Designing a minibinder against a universal stress protein

The target is a universal stress protein from Paraburkholderia.

Target sequence: MLKILIPIFDARGAAQAARHSAFLFAEHCVAEVEILEVLEDVTIERTSAFWSEDELREQSQRHLSRALSETCAILDDAGVPYTSSYICGPFVKSVSRCVESGHADIVVVDASHLGMLRKLGMLMKVWRLRATPVTLLH

Starting binder: EYAIIIIPKNLGKKSLKTLKLIYKAFKKTKKYFEKHGDKDSVFFLSLMLEKIEEEIKKKEEEEKKQ

Here is the predicted structure of the unmutated complex.
């Protein structure tokens, strides 16, 4: 059976990716899910003169922790086995590394909460992912 | 509610077993979107299923020659 990788890359989480994965689990296509929290740019909030790099990373992790919790709740309710981890780095490099190390068969990216320009940006990033089919939810 | 787009890259690096499992998953997904009337998602899934089927046939021929 298949393994799905779900990246979480902002505070909105990946609820639709979790729902899609739960559907495939119920259809006996998927055995497990890996959730990857991607801290792409811990310095996005760097304009704050009062925070260090470590404080910015911690703030980013707290925001993704809520997103992770909400995403995991959907998998928990459906009885889907999953693990979670995080990585700091660019989205494409981080997701690609995780696909290879975790042997993910499908990547499911939840872009349904993004505005049009960010959806196009995510589509361009997803197009650069190698060695696995990517499902983009929009 | 969401729609779906599939990026069909690097299927040739997948094993025959994995390709068949992916085909099954996308076929179930296509059936779901057919029931919900999402013709665009169904169209993209159909294209992906054709590409996967072509790759499956290619790999089955390669295995017969070994």
């Amino acid at each position: 059976m298949l393994k799905i990788l779900i990246p979480i890359f902002d505070a909105r989480g990946a609820a639709q990716a979790a729902r899609h994965s739960a559907f495939l689990f119920a259809e006996h296509c998927v055995a497990e899910v890996e959730i990857l929290e991607v801290l792409e740019d811990v310095t996005i909030e760097r304009t704050s003169a009062f925070w260090s790099e470590d404080e910015l990373r911690e703030q980013s992790q707290r925001h993704l922790s809520r997103a992770l919790s909400e995403t995991c709740a959907i998998l928990d309710d459906a009885g889907v086995p999953y693990t979670s981890s995080y990585i700091c780095g660019p989205f494409v490099k981080s997701v690609s590394r995780c696909v290879e190390s975790g042997h993910a068969d499908i990547v499911v990216v939840d872009a349904s909460h993004l505005g049009m320009l960010r959806k196009l940006g995510m589509l361009m990033k997803v197009w650069r992912l190698r060695a696995t089919p990517v499902t983009l939810l929009h | 509610e969401y729609a779906i787009i599939i990026i069909p890259k690097n299927l040739g690096k997948k094993s025959l077993k994995t390709l068949k499992l992916i085909y099954k998953a996308f076929k179930k997904t296509k059936k779901y979107f057919e029931k919900h009337g999402d013709k665009d998602s169904v169209f993209f899934l159909s294209l992906m299923l054709e590409k996967i089927e072509e790759e499956i046939k290619k790999k089955e021929e390669e295995e017969k020659k070994q």

All structures and binding effects described here are computed predictions, not laboratory measurements.

What do K9F, L21K and K24R do to the starting binder? Its loop residue Lys9 touches target Trp127 and hydrogen-bonds to that residue's backbone. In its first helix, Leu21 rests on target Met1 and Leu2, and Lys24 on target Cys29.

Result: Predicted binding improves, and this variant becomes the reference, the design that further changes build on. Phe9 lies against target Thr132 and Pro133, Lys21 keeps the leucine's partners, and Arg24 bonds to the backbone of target His28. Binder Pro8 now meets Trp127, and Asn10 pairs with the backbone of target Arg130. The loop may be better seated, but no change can be credited alone.

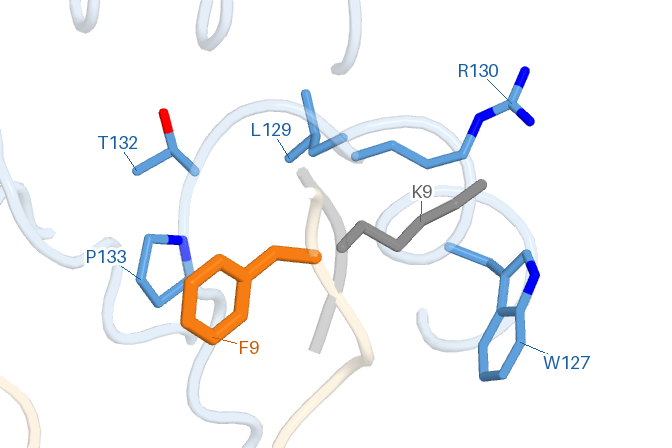
K9F, with the old side chain gray, the new one orange, and target residues including Trp127, Thr132 and Pro133 blue. Here and below, any dashes link polar atoms that lie close in one sampled model; the text follows the consensus of the predictions, so the two can differ.

What about E1H with K21I? Binder Glu1 only grazes target Gln16 and Arg19, while Lys21 lies on target Met1 and Leu2.

Result: Predicted binding is reduced. His1 stays peripheral and Ile21 keeps the same partners. Binder Lys14 loses a hydrogen bond to target Ala131, but the contacts otherwise explain little.

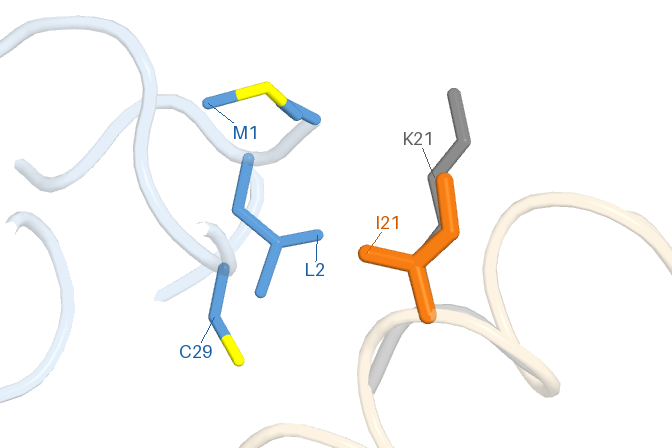
K21I beside target Met1, Leu2 and Cys29.

How does the binder's strand respond to I4M and I6S? Both isoleucines touch target Thr135, and Ile4 also meets Leu137.

Result: The pair reduces predicted binding. Met4 additionally reaches target His20, but Ser6 hardly meets the target. Losing a branched, strand-favoring side chain at either position could be the cost.

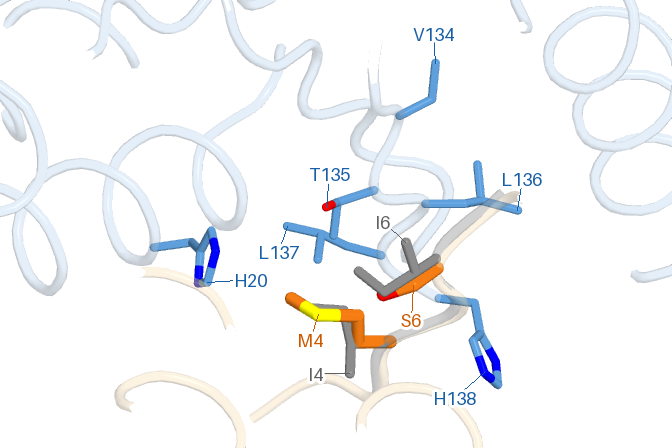
I4M and I6S near target His20, Thr135 and Leu137.

What follows from Y2S, I4E and I7Y? Binder Tyr2 contacts target Gln16, His20 and Leu137, and Ile4 covers target Thr135 and Leu137. Ile7 nestles among target Val126, Trp127 and Val134, sharing a backbone hydrogen bond with the last.

Result: Predicted binding is greatly reduced. Tyr7 has no lasting contact, while Ser2 and Glu4 bond to the backbones of target His138 and Leu136, the usual partners of binder residues 3 and 5. This suggests that the strand slips out of register as its nonpolar contacts go.

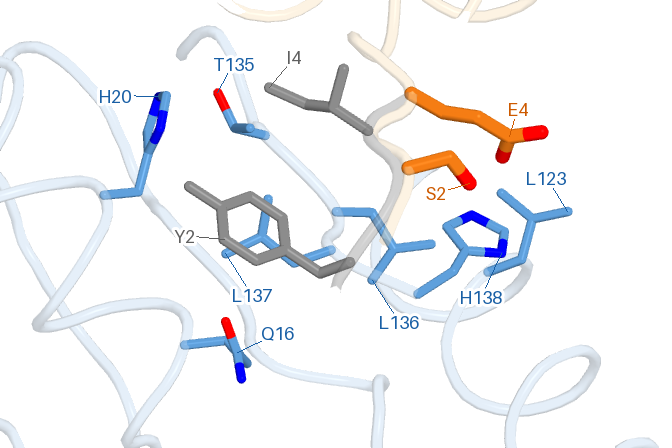
I4E and Y2S with target His20, Leu136, Leu137 and His138.

How do I5Y, I7V and A25V fare? Binder Ile5 pairs with the backbone of target Leu136 and touches His138, Ile7 occupies the patch around target Trp127, and Ala25 faces target Cys29.

Result: The variant has reduced predicted binding. Tyr5 trades target His138 for Leu123, Val7 keeps its partners, and Val25 adds target Leu2, Leu24 and Ile106. Binder Lys21 and Ile22 each lose a contact, so the valine may be nudging the helix away.

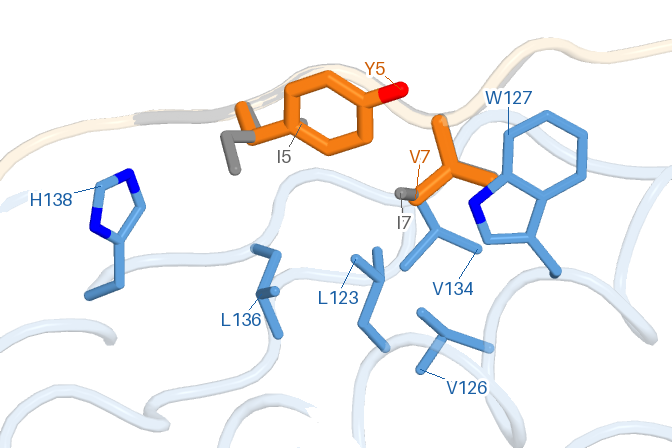
I7V and I5Y with target Leu123, Trp127, Val134 and His138.

What happens with E1N and A3G? Binder Glu1 sits at the fringe by target Gln16 and Arg19, and Ala3 touches target His138 and pairs with its backbone.

Result: Predicted binding is improved, making this the reference. Asn1 only brushes Gln16, and Gly3 keeps just the backbone bond. No new contact accounts for the gain.

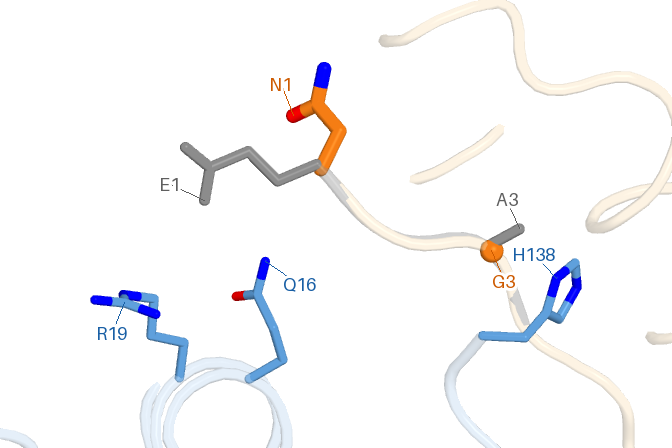
A3G and E1N near target Gln16, Arg19 and His138.

And N1Q, I22V and K28F? Binder Asn1 skims target Gln16, Ile22 touches target Leu2, and Lys28 lies along target Phe23 while forming a salt bridge with Glu27.

Result: Together they reduce predicted binding. Gln1 finds no stable partner, Val22 scarcely reaches Leu2, and Phe28 touches target Phe23, Glu27 and Cys29 but cannot pair charges. Either the lost bridge or the smaller residue 22 could be responsible.

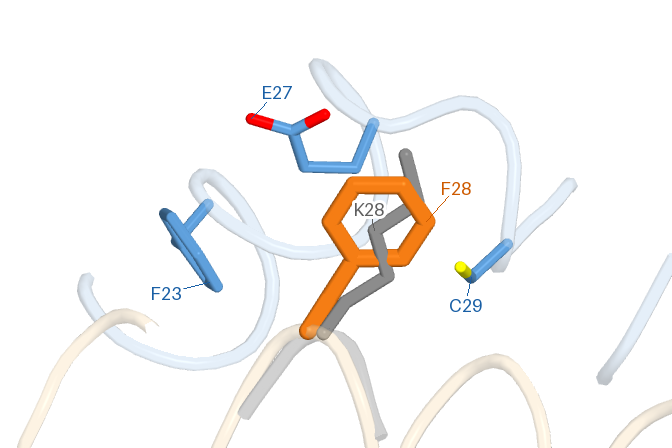
K28F against target Phe23, Glu27 and Cys29.

What comes of I4V with I22Y? On the binder's strand, Ile4 meets target Thr135 and Leu137; on its helix, Ile22 meets target Leu2.

Result: Predicted binding improves, and both changes join the reference. Val4 keeps the same partners. Tyr22 spans target Leu2, Asp105, Ile106 and Pro133 and hydrogen-bonds to the Asp105 backbone, while binder Phe26 gains Ile106. A ring with a polar tip plausibly suits this mostly nonpolar surface, though its effect is not separated from that of I4V.

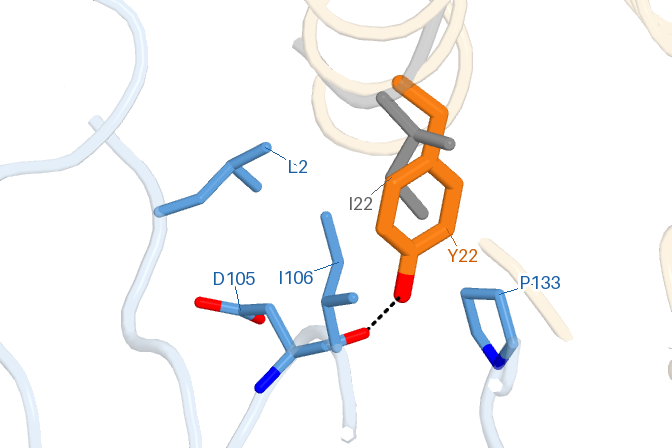
I22Y among target Leu2, Asp105, Ile106 and Pro133.

What is the effect of Y2N and N10G? Binder Tyr2 leans on target Gln16 and Leu137, and Asn10 touches target Arg130 and bonds to its backbone.

Result: Predicted binding is essentially unchanged, so the reference stays. Asn2 keeps Gln16 and bonds to the backbone of target His138, Gly10 largely lets go, and binder Phe9 shifts to target Trp127 and Arg130. Gains and losses may cancel.

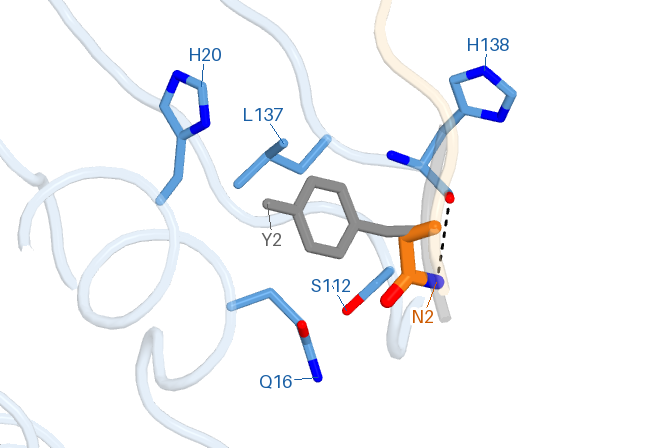
Y2N near target Gln16, Leu137 and His138.

How about Y2F with A25G? Binder Tyr2 again starts against target Gln16 and Leu137, and Ala25 against target Cys29.

Result: Here predicted binding is reduced. Phe2 keeps both partners and adds target Ser112, but Gly25 makes only glancing contact, and binder Asn10 loses its bonds to target Arg130. Glycine may leave a gap and loosen the helix.

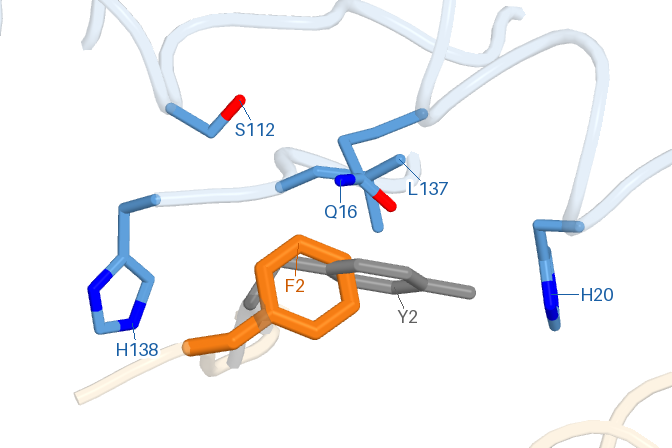
Y2F near target Gln16, Ser112 and Leu137.

Where do F9W, R24Y and T29H lead? Binder Phe9 covers target Thr132 and Pro133, Arg24 touches target Cys29 and bonds to the Glu27 and His28 backbones, and Thr29 meets target His20.

Result: Predicted binding is sharply reduced. Trp9 moves to target Trp127, Leu129 and Arg130, while binder Pro8 loses Trp127 and Asn10 its Arg130 bonds. Tyr24 retains only Cys29. These losses seem to outweigh gains such as a hydrogen bond from His29 to target His20.

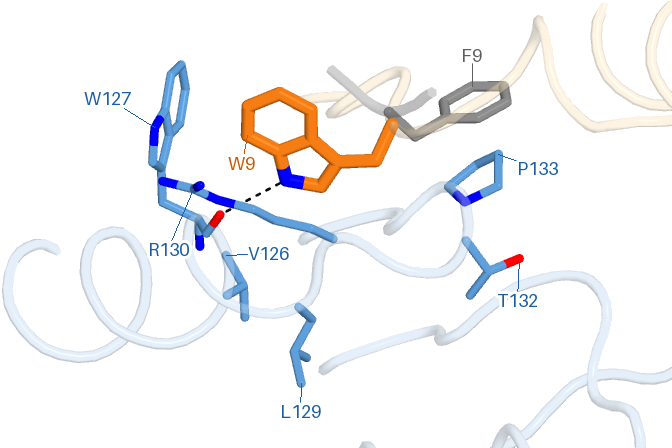
F9W with target Trp127, Leu129, Arg130, Thr132 and Pro133.

What if I7Y is paired with K21P? Binder Ile7 sits against target Val126, Trp127 and Val134, and Lys21 against target Leu2.

Result: There is a large reduction in predicted binding. Tyr7 stays in place this time, adding target Leu123 and Leu136, and Pro21 still touches Leu2. Proline lacks the backbone NH that a helix uses and may distort it, or the ring may crowd its site.

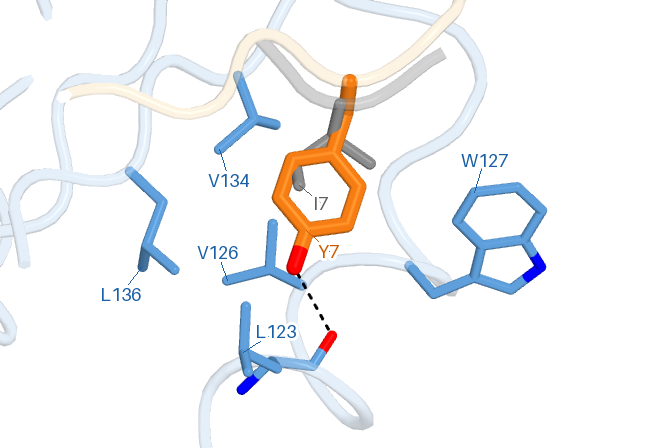
I7Y among target Leu123, Val126, Trp127, Val134 and Leu136.

How does the binder's helix take K21V and F26L? Lys21 touches target Leu2, and Phe26 lies on target Ile106 and Pro133.

Result: These changes strongly reduce predicted binding. Val21 contacts target Met1 and Leu2, but Leu26 has no consistent partner. Leucine may be too short here, and valine's poor fit to helices may contribute.

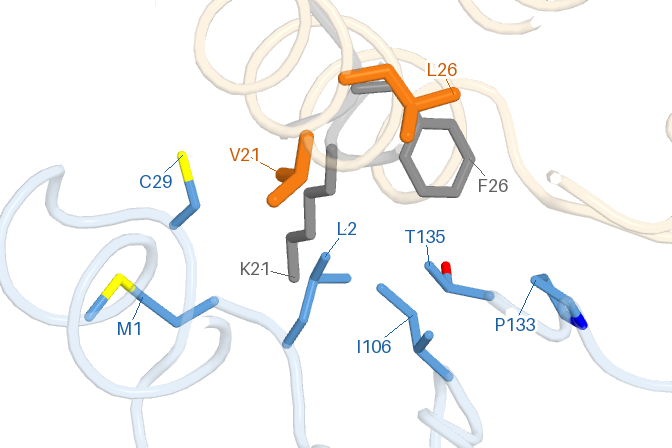
K21V and F26L with target Met1, Leu2, Ile106 and Pro133.

What do F9P and N10G do in the binder's loop? Phe9 rests on target Thr132 and Pro133, and Asn10 touches and hydrogen-bonds to target Arg130.

Result: Predicted binding stays about level, and the reference is kept. Pro9 covers the same residues and Gly10 preserves the backbone pairing with Arg130, which suggests that neither original side chain is essential.

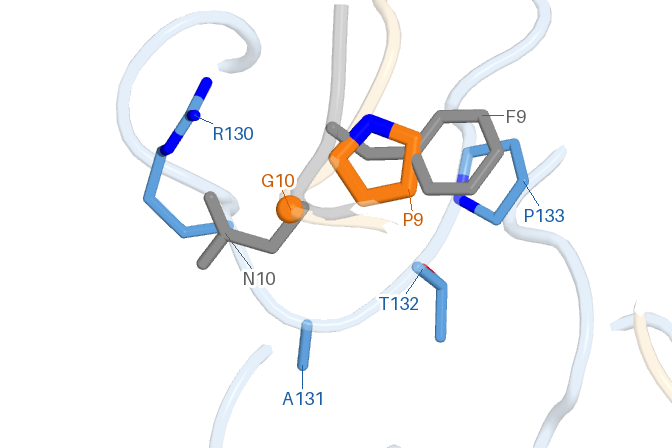
F9P and N10G beside target Arg130, Ala131, Thr132 and Pro133.

What about I7F with A25K? Binder Ile7 meets target Val126, Trp127 and Val134, and Ala25 sits against target Cys29.

Result: Predicted binding is much reduced. The binder cannot be placed reliably, so its new contacts are unknown. Crowding at either site is a possible cause.

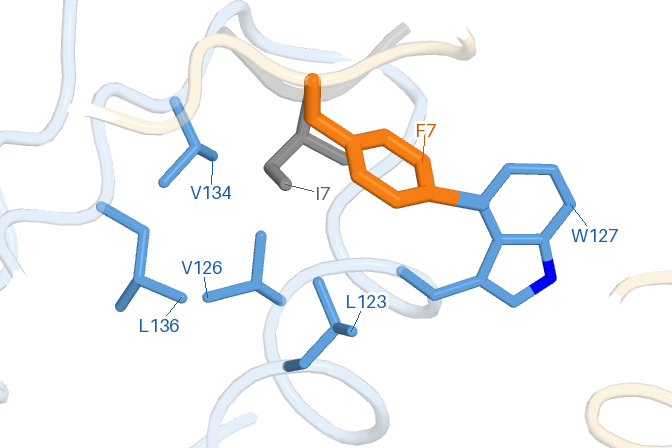
I7F with target Val126, Trp127 and Val134.

How do I7M and K14T compare with the reference? Binder Ile7 occupies the same nonpolar patch, and Lys14 hydrogen-bonds to the backbone of target Ala131.

Result: Predicted binding is roughly unchanged, and neither change is kept. Met7 retains the isoleucine's contacts and adds target Leu123, while Thr14 disengages. A flexible chain may fit here more easily than a ring.

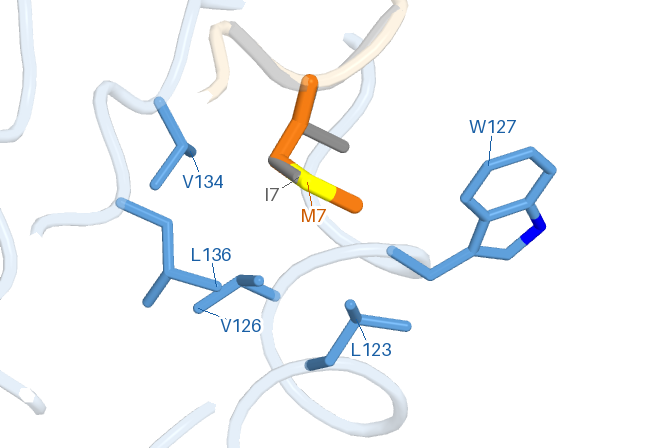
I7M among target Leu123, Val126, Trp127 and Val134.

The best design carries E1N, A3G, I4V, K9F, L21K, I22Y and K24R. Its predicted binding is greatly improved over the start, and its interface is modelled with confidence.

Final binder: NYGVIIIPFNLGKKSLKTLKKYYRAFKKTKKYFEKHGDKDSVFFLSLMLEKIEEEIKKKEEEEKKQ

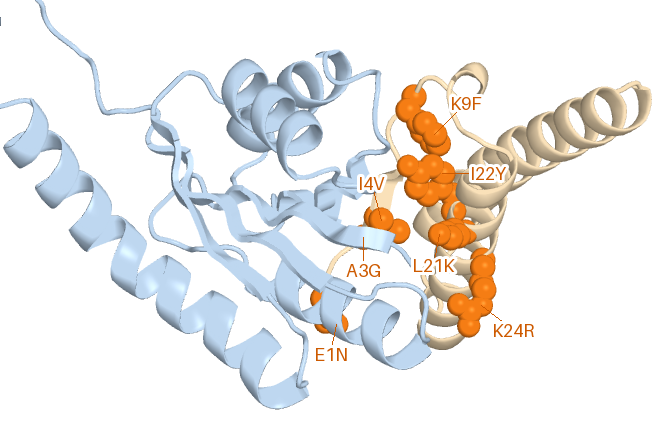
The final complex, with the target pale blue, the binder pale orange and the changed side chains as orange spheres.

The predictions favor a binder whose residues 3, 5 and 7 pair backbones with target His138, Leu136 and Val134. Glycine serves at binder position 3, branched nonpolar side chains at 4 to 6, and isoleucine or methionine at 7. On the helix, they favor Tyr22 and Phe26 over target Ile106 and Pro133, a small alanine at 25, Arg24 bonding to the target backbone, and Lys28 opposite target Glu27. Binder positions 2, 9, 10 and 14 appear more tolerant, although the variant with tryptophan at 9 fares poorly.

Because every variant combines changes, these preferences are inferences. With that caution, the predictions argue against aromatic rings at 7, charged or small polar residues at 4 and 6, proline or beta-branched residues at 21, replacing Ala25, and shrinking the side chains at 22 or 26.